# An antibody Fv against a peptidylprolyl isomerase

The target was a peptidylprolyl isomerase, or possibly one domain of it: MIEGTGASPTVSDTVEVHYHGTLTDGTVFDSSVDRGATIKFGLGQVIKGWQEGLAMMKEGGKATLVIPSELAYGDNGSGGAVPPGATLKFEVELFKVNP

The starting design was an antibody Fv: VH: QVQLPESGPRLVKPSETLSLTCSVSGESKLKLYHSWTWIRQHPGKGLEWIGNILYTGKPNYSPSLKTRLTISIDTSKNQFYLRLNSATAADTAVYYCARAYILLLPASYHYFYIDVWGQGTTVTVSS VL: DIVMTQSPLSLPVTPGEPASISCRSSQSLDPGNGNNFLDWYLQKPGQSPQLLIYLEDNQYSGVPDRFSGSGSGTYFTLKISRVEAEDVGVYYCMQNFHRQGTFGQGTKVEIK

Predicted complex (target, then binder):
């Protein structure tokens, strides 16, 4: 993991990231890396594991987040992409806070 | 490079079923974060979202068409399908199949955007 | 149902000048998380639509930097900083709240 040197985001901030999300069996369920471009979005009400994980990062940093289901989509899952009770693994690279 | 050719009869008689197939090419394995979408465009009019289907086979339909509409997917053939029962002249349109990306990070809502479009096929409903 | 209303419906432009298209939704497109579920598409003459902007202000890969999105809640804007001849076509906003999609009626951009 690479610690960044810039600002750390808060839940009121917007971030620009690359991320690659997998289930425990390695199945990709969401990936900006696969899309070939970073994405900007607000942290206001994303899954709690992201709010907590990114708050510990700094701009320029790269981390692996392993997020248990209670900090992700819980027993309900999310659409067809995330099954009930799933633990999620994210490779995250934080480029900018409030880009 | 992903392509989404549409195929099926271009002329449909009133009261019959409009049936189209979208073949997904340029992708060896369909992804869980993609959904497969049908959109139509009536002559001289704008775009109308018809519905979609997830990799898992769960469809979502436009409320105005829901009672006549079936969307299905065959992941072993990399194809998805549109069936619109009881066709009328009002169903005459260019039909597009499309790929949408499902973005999960914004909370528990299922946001999507359409990133790949087929070239469209004209279906005429007339006697 | 969410209604999407675009303005203007027809926009004659001069190459090199800026252009702006607005899109208004009948309901907020922010589900309460600070993100707006609004996309912009362009359909060039004789072509299939193509994605320009997603999630309000994210530029899709390969889209020229002159295209930008902004707005919040119920009011959204697509801006073209300097129109080029290749930018002619019909622009659509689209909402996708609650797993249903709705396009605006379109804005036809053409060279004056």
């Amino acid at each position: 993991m690479i610690e960044g040197t810039g600002a750390s985001p808060t839940v009121s901030d917007t971030v620009e990231v690359h991320y690659h999300g997998t289930l425990t069996d390695g199945t990709v369920f969401d990936s900006s890396v696969d899309r070939g471009a970073t994405i900007k979005f607000g942290l206001g009400q994303v899954i709690k594991g992201w709010q907590e994980g990114l708050a510990m990062m700094k701009e320029g940093g790269k981390a692996t987040l392993v997020i248990p289901s209670e900090l992700a989509y819980g027993d309900n899952g999310s659409g067809g992409a995330v099954p009930p009770g799933a633990t999620l693994k994210f490779e995250v690279e934080l480029f900018k806070v409030n880009p | 490079q992903v392509q989404l050719p549409e195929s099926g009869p271009r002329l449909v008689k009133p009261s019959e079923t409009l049936s189209l197939t979208c073949s997904v090419s340029g992708e060896s394995k369909l992804k869980l974060y993609h959904s497969w979408t049908w959109i139509r465009q009536h002559p001289g009019k704008g775009l109308e979202w018809i519905g979609n289907i997830l990799y898992t086979g769960k469809p979502n339909y436009s409320p105005s068409l829901k009672t006549r509409l079936t969307i299905s997917i065959d992941t072993s053939k990399n194809q998805f399908y549109l069936r619109l029962n009881s066709a009328t002249a009002a169903d005459t349109a260019v039909y597009y199949c499309a790929r949408a990306y499902i973005l999960l990070l914004p909370a528990s809502y299922h946001y999507f955007y359409i990133d790949v479009w087929g070239q469209g096929t004209t279906v005429t409903v007339s006697s | 149902d969410i209604v999407m209303t675009q303005s203007p419906l027809s926009l004659p432009v001069t190459p090199g000048e800026p252009a702006s298209i607005s899109c208004r939704s009948s309901q907020s497109l922010d589900p309460g998380n600070g993100n707006n579920f609004l996309d912009w598409y362009l359909q060039k003459p004789g072509q299939s639509p193509q994605l320009l902007i997603y999630l309000e202000d994210n530029q899709y890969s390969g889209v020229p930097d002159r295209f930008s999105g902004s707005g919040s809640g119920t009011y959204f804007t697509l801006k073209i900083s300097r129109v080029e001849a290749e930018d002619v076509g019909v622009y659509y906003c689209m909402q996708n709240f609650h797993r249903q999609g709705t396009f605006g009626q379109g804005t036809k951009v053409e060279i004056k």

All structures and outcomes here are a model's predictions, plausible but untested by experiment. Numbering runs sequentially along each chain, not by an antibody scheme. Binder residues carry the label VH or VL, and unlabelled residues are the target's.

The starting design reached into the target with CDR-H3. VH L105 sat among the aromatic residues Y19, F41, W50 and F90, while VH Y101 and VH Y113 hydrogen-bonded to R35. CDR-H1 lay along T27 to D34, and the light chain met the stretch from I39 to Q45.

## The CDR-H3 tip and the glycine-rich loop

The first variant was VH L104T/L105D. VH L104 had made backbone hydrogen bonds to D30 and Y73, beside VH L105 in the aromatic pocket. The variant was far inferior by the score, and the model could not place it with confidence. Burying a carboxylate among aromatic rings is a plausible cause, although the threonine may have contributed.

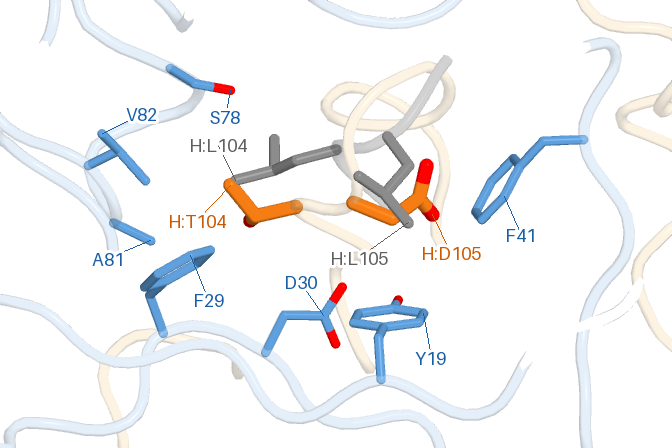
VH L104T/L105D near Y19, F29, D30 and F41, with old side chains gray, new ones orange and target residues blue. These views use one predicted model apiece and draw its polar contacts as dashes; some don't hold up in repeat predictions, and the text doesn't count them.

VH T56N altered a CDR-H2 residue that rested against G80. The score was essentially unchanged, and the starting design was kept. Asparagine made the same contact, while VL G32 lost its backbone hydrogen bond to Q45. Either small polar side chain seemed to suit this spot.

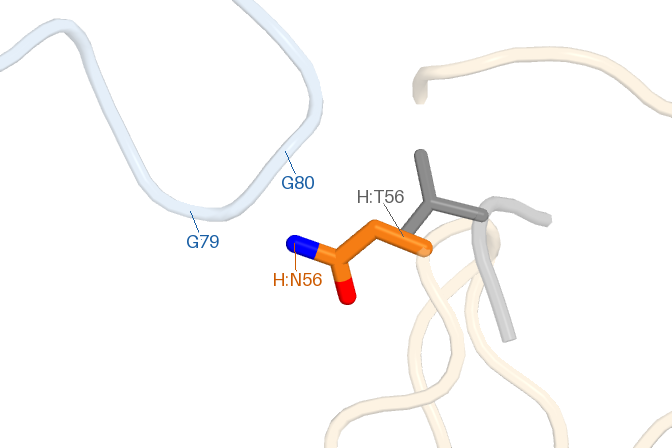
VH T56N beside G79 and G80.

VH L104H replaced a leucine whose steady contacts, with D30 and Y73, were through its backbone alone. The variant was expected to be a stronger binder and became the best design so far. Histidine kept those bonds, packed against F29, D30 and S78, and hydrogen-bonded to S78. Its flat, polar ring probably suited a site that offers both an aromatic surface and a hydroxyl.

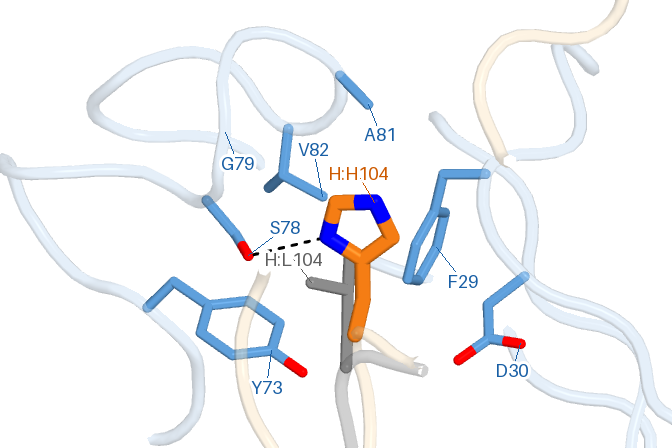
VH L104H among F29, D30, Y73 and S78.

## The flanks of CDR-H3

In CDR-H1, VH Y33L replaced a tyrosine that lay across V28, F29, D30 and D34 and hydrogen-bonded to D34. A weaker binder was predicted, and the substitution was dropped. Leucine reached only F29, and VH L32 lost its contact with T27. The shorter, nonpolar side chain apparently could neither cover this stretch nor engage the aspartate.

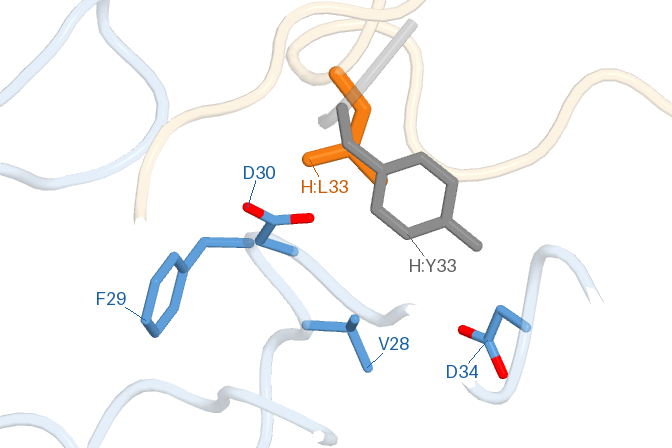
VH Y33L facing V28, F29, D30 and D34.

VH I102L changed a CDR-H3 residue that only grazed D30. It proved inferior by the score and was set aside. Leucine brushed G79 instead, and VH A107 gained packing on V46. These contacts do not explain the decline, though the β-branched isoleucine may have helped shape the loop.

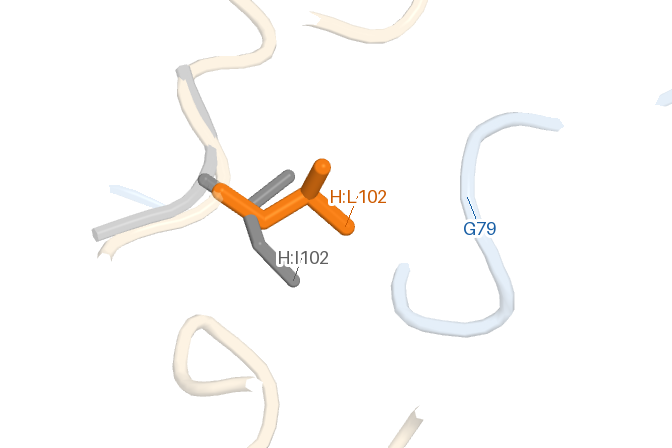
VH I102L near G79.

## CDR-L1 and the G44 to I47 loop

The next variant paired VH K58E with VL N33K. VH K58 had no lasting contact with the target, and VL N33 made a backbone hydrogen bond to Q45. The pair was superior by the score and joined VH H104 in the best design so far. VH E58 still made no steady contact, VL K33 packed against G44, and VH A107 gained packing on V46. A closer fit along this loop may have helped, but neither substitution was tested alone.

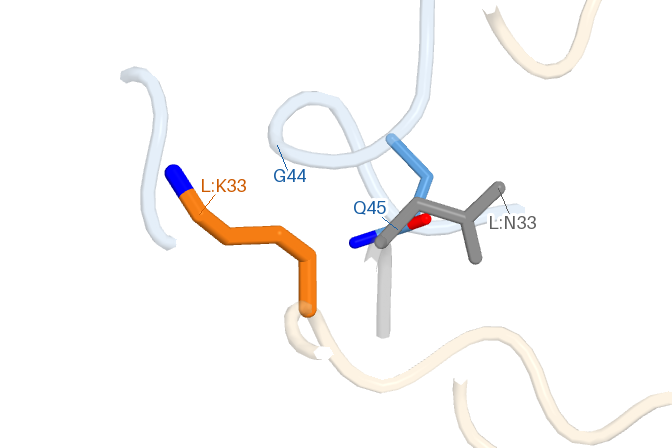
VL N33K beside G44 and Q45.

VH A107R and VL K33D were then tried together. VH A107 had shared a backbone hydrogen bond with Q45 and packed on V46 and I47, while VL K33 lay on G44. This variant was expected to bind more weakly and was not kept. Arginine retained the alanine's contacts and added hydrogen bonds to the backbone of G44 and V46, and the aspartate packed on Q45. The added bonds may not have repaid the cost of confining a long, charged side chain, or the loss of the lysine may have mattered more.

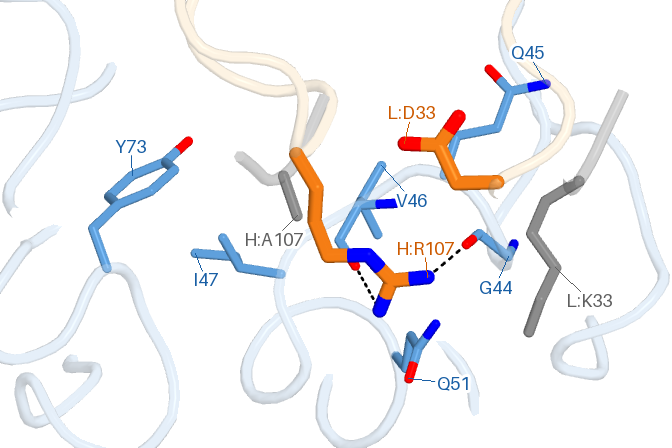
VH A107R and VL K33D around G44, Q45, V46 and I47.

## The pocket rim at F29 and S78

VH H104A removed the ring that packed on F29, D30, S78 and A81 and hydrogen-bonded to S78. The result was inferior by the score, so histidine stayed. Alanine preserved the backbone bonds and the packing on F29 and D30 but reached neither S78 nor A81, and VH Y33 no longer packed on D34. This supported the inference that histidine was valuable for bridging to the S78 side of the rim.

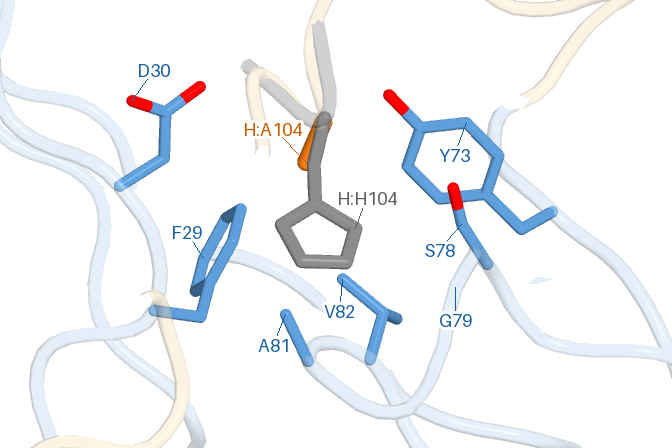
VH H104A among F29, D30, S78 and A81.

## The light chain at K40 and Q45

VL P31G/D57A changed a proline that lightly touched Q45 and an aspartate whose backbone hydrogen-bonded to K40. Predicted binding weakened, and both substitutions were discarded. Neither new residue held a steady contact, and VL N58 stopped packing on K40, although new hydrogen bonds linked VH L105 to Y73 and VL N35 to Q45. A looser hold on K40 or a more flexible CDR-L1 could account for the result.

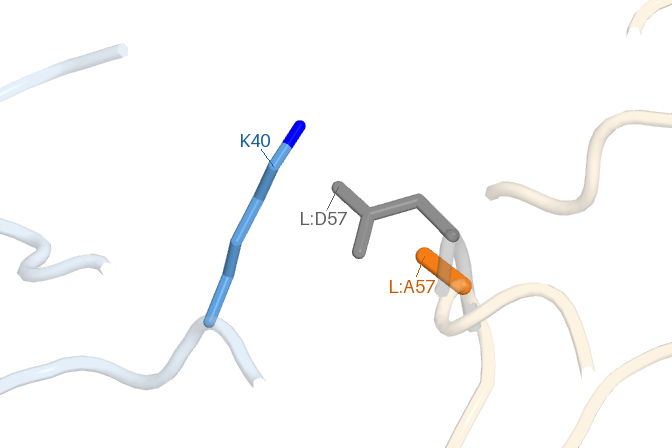
VL D57A next to K40.

VL P31L tested the same proline at the edge of Q45 on its own. The variant was about level by the score and was not adopted. Leucine made similarly slight contact, and VL F37 gained packing on Q45. The proline ring itself therefore seemed dispensable.

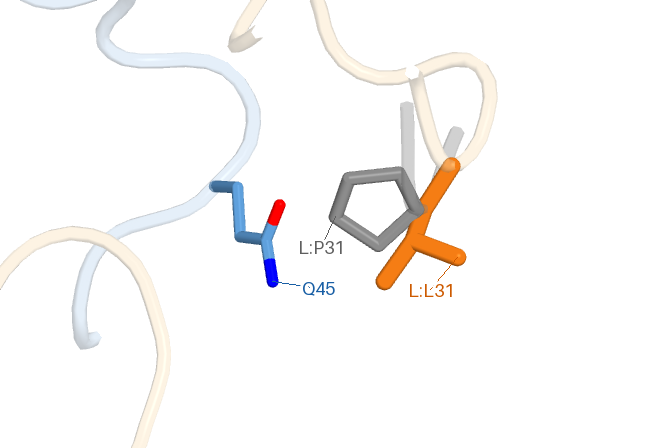
VL P31L near Q45.

## CDR-H3 in and around the aromatic pocket

In VH L103I/H104N, the first substitution replaced a leucine lying on I39, and the second replaced the histidine spanning F29, D30, S78 and A81. The model predicted a weaker binder, and the pair was dropped. Isoleucine packed on R35 and F41 instead. Asparagine still hydrogen-bonded to S78 and Y73 but lost the ring's packing and the backbone bond to D30. VL L55 gained F41, while VH L105 lost Y19 and VH A107 lost V46. A bond to S78 was apparently not enough, although the isoleucine could also have unsettled the loop.

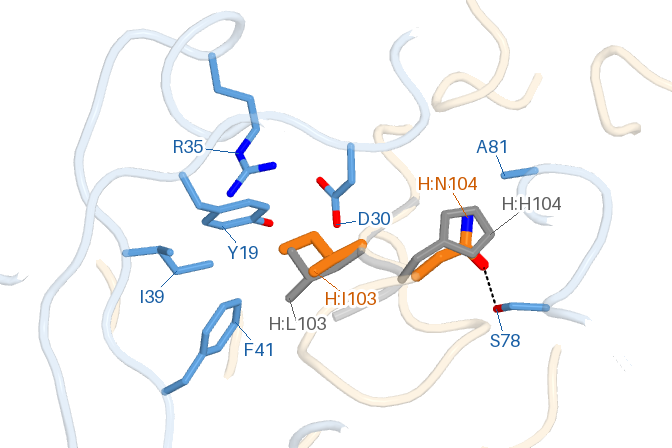
VH L103I/H104N near D30, R35, I39, F41 and S78.

VH L105I/A107G came next. VH L105 packed on Y19, F41, V46, W50 and F90 and made a backbone bond to D30, while VH A107 met Q45, V46 and I47. The score hardly moved, leaving the best design so far in place. Isoleucine reproduced the leucine's contacts, whereas glycine only skimmed its neighbours. The pocket seemed to accept either isomer, and the alanine's contacts could be given up in this setting.

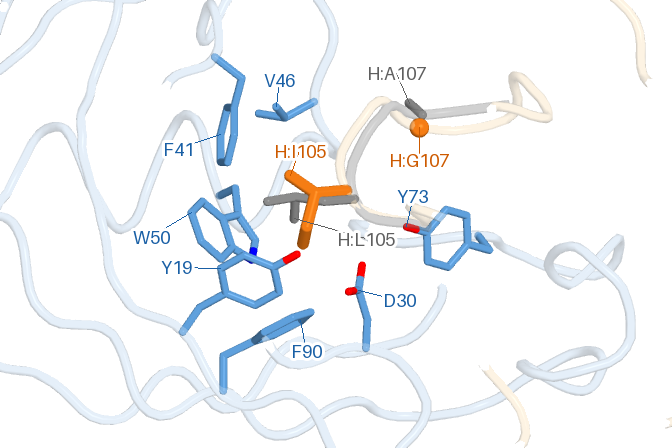
VH L105I/A107G among Y19, F41, V46, W50 and F90.

VH Y101E/A107V changed that alanine again, along with a tyrosine that packed on D30 and R35 and hydrogen-bonded to both and to the S31 backbone. This variant was inferior by the score and was not carried forward. Glutamate kept only packing on R35, valine had just a glancing contact with Q45, and VH L105 gained a backbone bond to Y73. Losing the tyrosine's network was a likely cause, though the valine's share was not isolated.

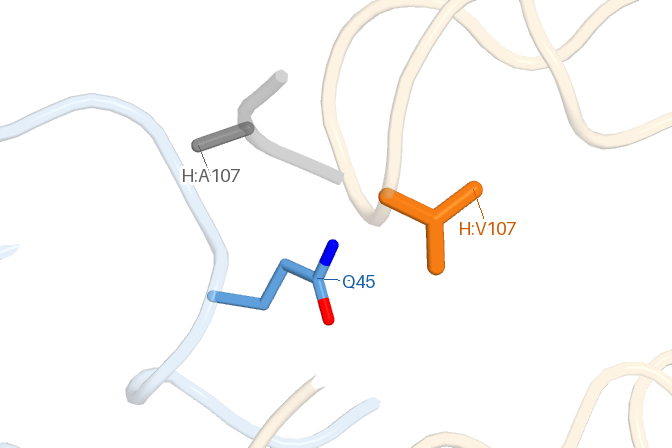
VH A107V near Q45, with the old binder laid onto the new pose.

VH L105G/A107L removed the side chain from the aromatic pocket and enlarged the alanine lying on V46 and I47. Predicted binding was about the same, and the pair was not adopted. Glycine made backbone hydrogen bonds to Y19 and D30. VH L107 packed on F41 and Q45 and made a backbone bond to Y73, while VH P106 gained F41 and V46. Farther off, VH L54 gained G79, and packing loosened at VH Y33 and VH H104. Neighbouring residues appeared to compensate for the missing leucine by covering part of the hydrophobic surface.

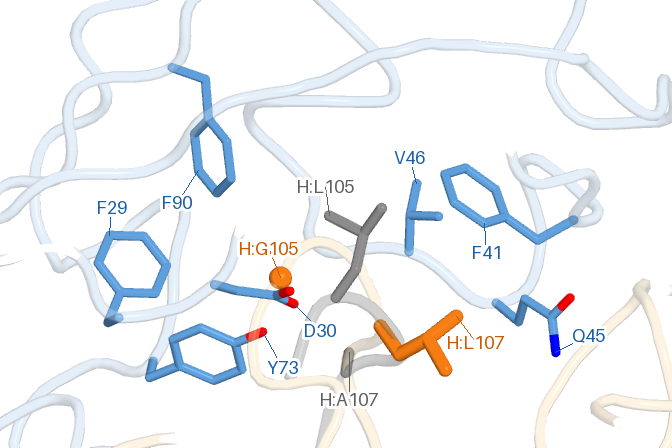
VH L105G/A107L near D30, F41, Q45, V46 and Y73.

## CDR-H1 along V28 to D34

VH Y33L/L54I changed the tyrosine bonded to D34 and a CDR-H2 leucine that grazed G79. The variant was expected to be a weaker binder and was discarded. VH L33 reached only V28 and F29, VH I54 remained marginal, and VH L32 again lost T27. New packing on F41 by VH L103, VH P106 and VL L55 apparently did not make up for the tyrosine.

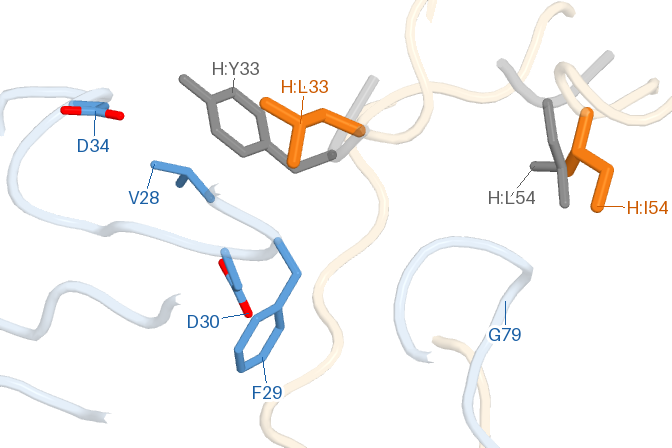
VH Y33L/L54I with V28, F29, D30, D34 and G79.

VH Y33F with VL P31V removed the hydroxyl that bonded to D34 and replaced the proline bordering Q45. The pair was far inferior by the score and was dropped. Phenylalanine stayed on V28 and F29 but lost D30 and D34, valine packed on Q45, and VL K33 picked up S12. Since leucine had been tolerated at VL position 31, the missing hydroxyl was the likelier cause. It does not explain why the fall exceeded that of VH Y33L, so the valine may have contributed.

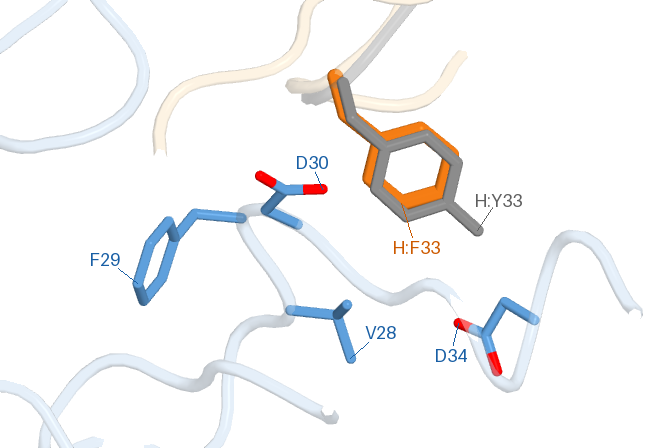
VH Y33F facing V28, F29, D30 and D34.

VH Y33E/L54W also altered the tyrosine spanning V28 to D34 and the leucine near G79. Weaker binding was predicted, and neither substitution was kept. Tryptophan packed on G79 and VL L55 gained I39. Glutamate touched V28 and F29 but brought a negative charge close to D34, probably exchanging a hydrogen bond for repulsion.

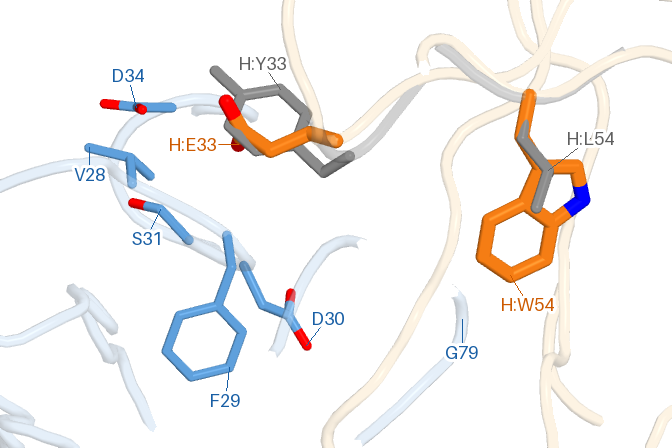
VH Y33E/L54W near V28, F29, D34 and G79.

## What the target wants from a binder

The best design overall carried VH K58E/L104H and VL N33K. It was far superior to the starting design by the score, and its interface was predicted with confidence.

Its sequence was: VH: QVQLPESGPRLVKPSETLSLTCSVSGESKLKLYHSWTWIRQHPGKGLEWIGNILYTGEPNYSPSLKTRLTISIDTSKNQFYLRLNSATAADTAVYYCARAYILHLPASYHYFYIDVWGQGTTVTVSS VL: DIVMTQSPLSLPVTPGEPASISCRSSQSLDPGKGNNFLDWYLQKPGQSPQLLIYLEDNQYSGVPDRFSGSGSGTYFTLKISRVEAEDVGVYYCMQNFHRQGTFGQGTKVEIK

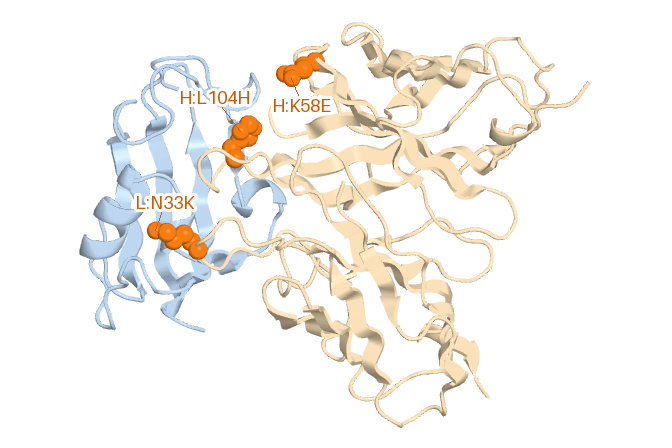
The final complex, with the target pale blue, the binder pale orange and the side chains that differ from the start as orange spheres.

The predictions favor an interface carried by CDR-H3 and CDR-H1. They prefer histidine at VH 104, where it can both pack on F29 and bond to S78. Tyrosine is favored at VH 33, reaching D34 with its hydroxyl, and probably at VH 101, engaging D30 and R35. The aromatic pocket suits leucine or isoleucine at VH 105, with glycine tolerated when leucine occupied VH 107. Isoleucine is preferred to leucine at VH 102.

On the light chain, the predictions favor keeping the hold of VL D57 and VL N58 on K40. VL K33 is favored together with VH E58, though their separate contributions are unknown. VH 56 and VL 31 allow some variation.

The changes to avoid, on these predictions, are a charge in the aromatic pocket, an acid facing D30 or D34, and loss of the histidine ring or the hydroxyl of VH Y33. Extra contacts elsewhere did not rescue variants that gave up those anchors.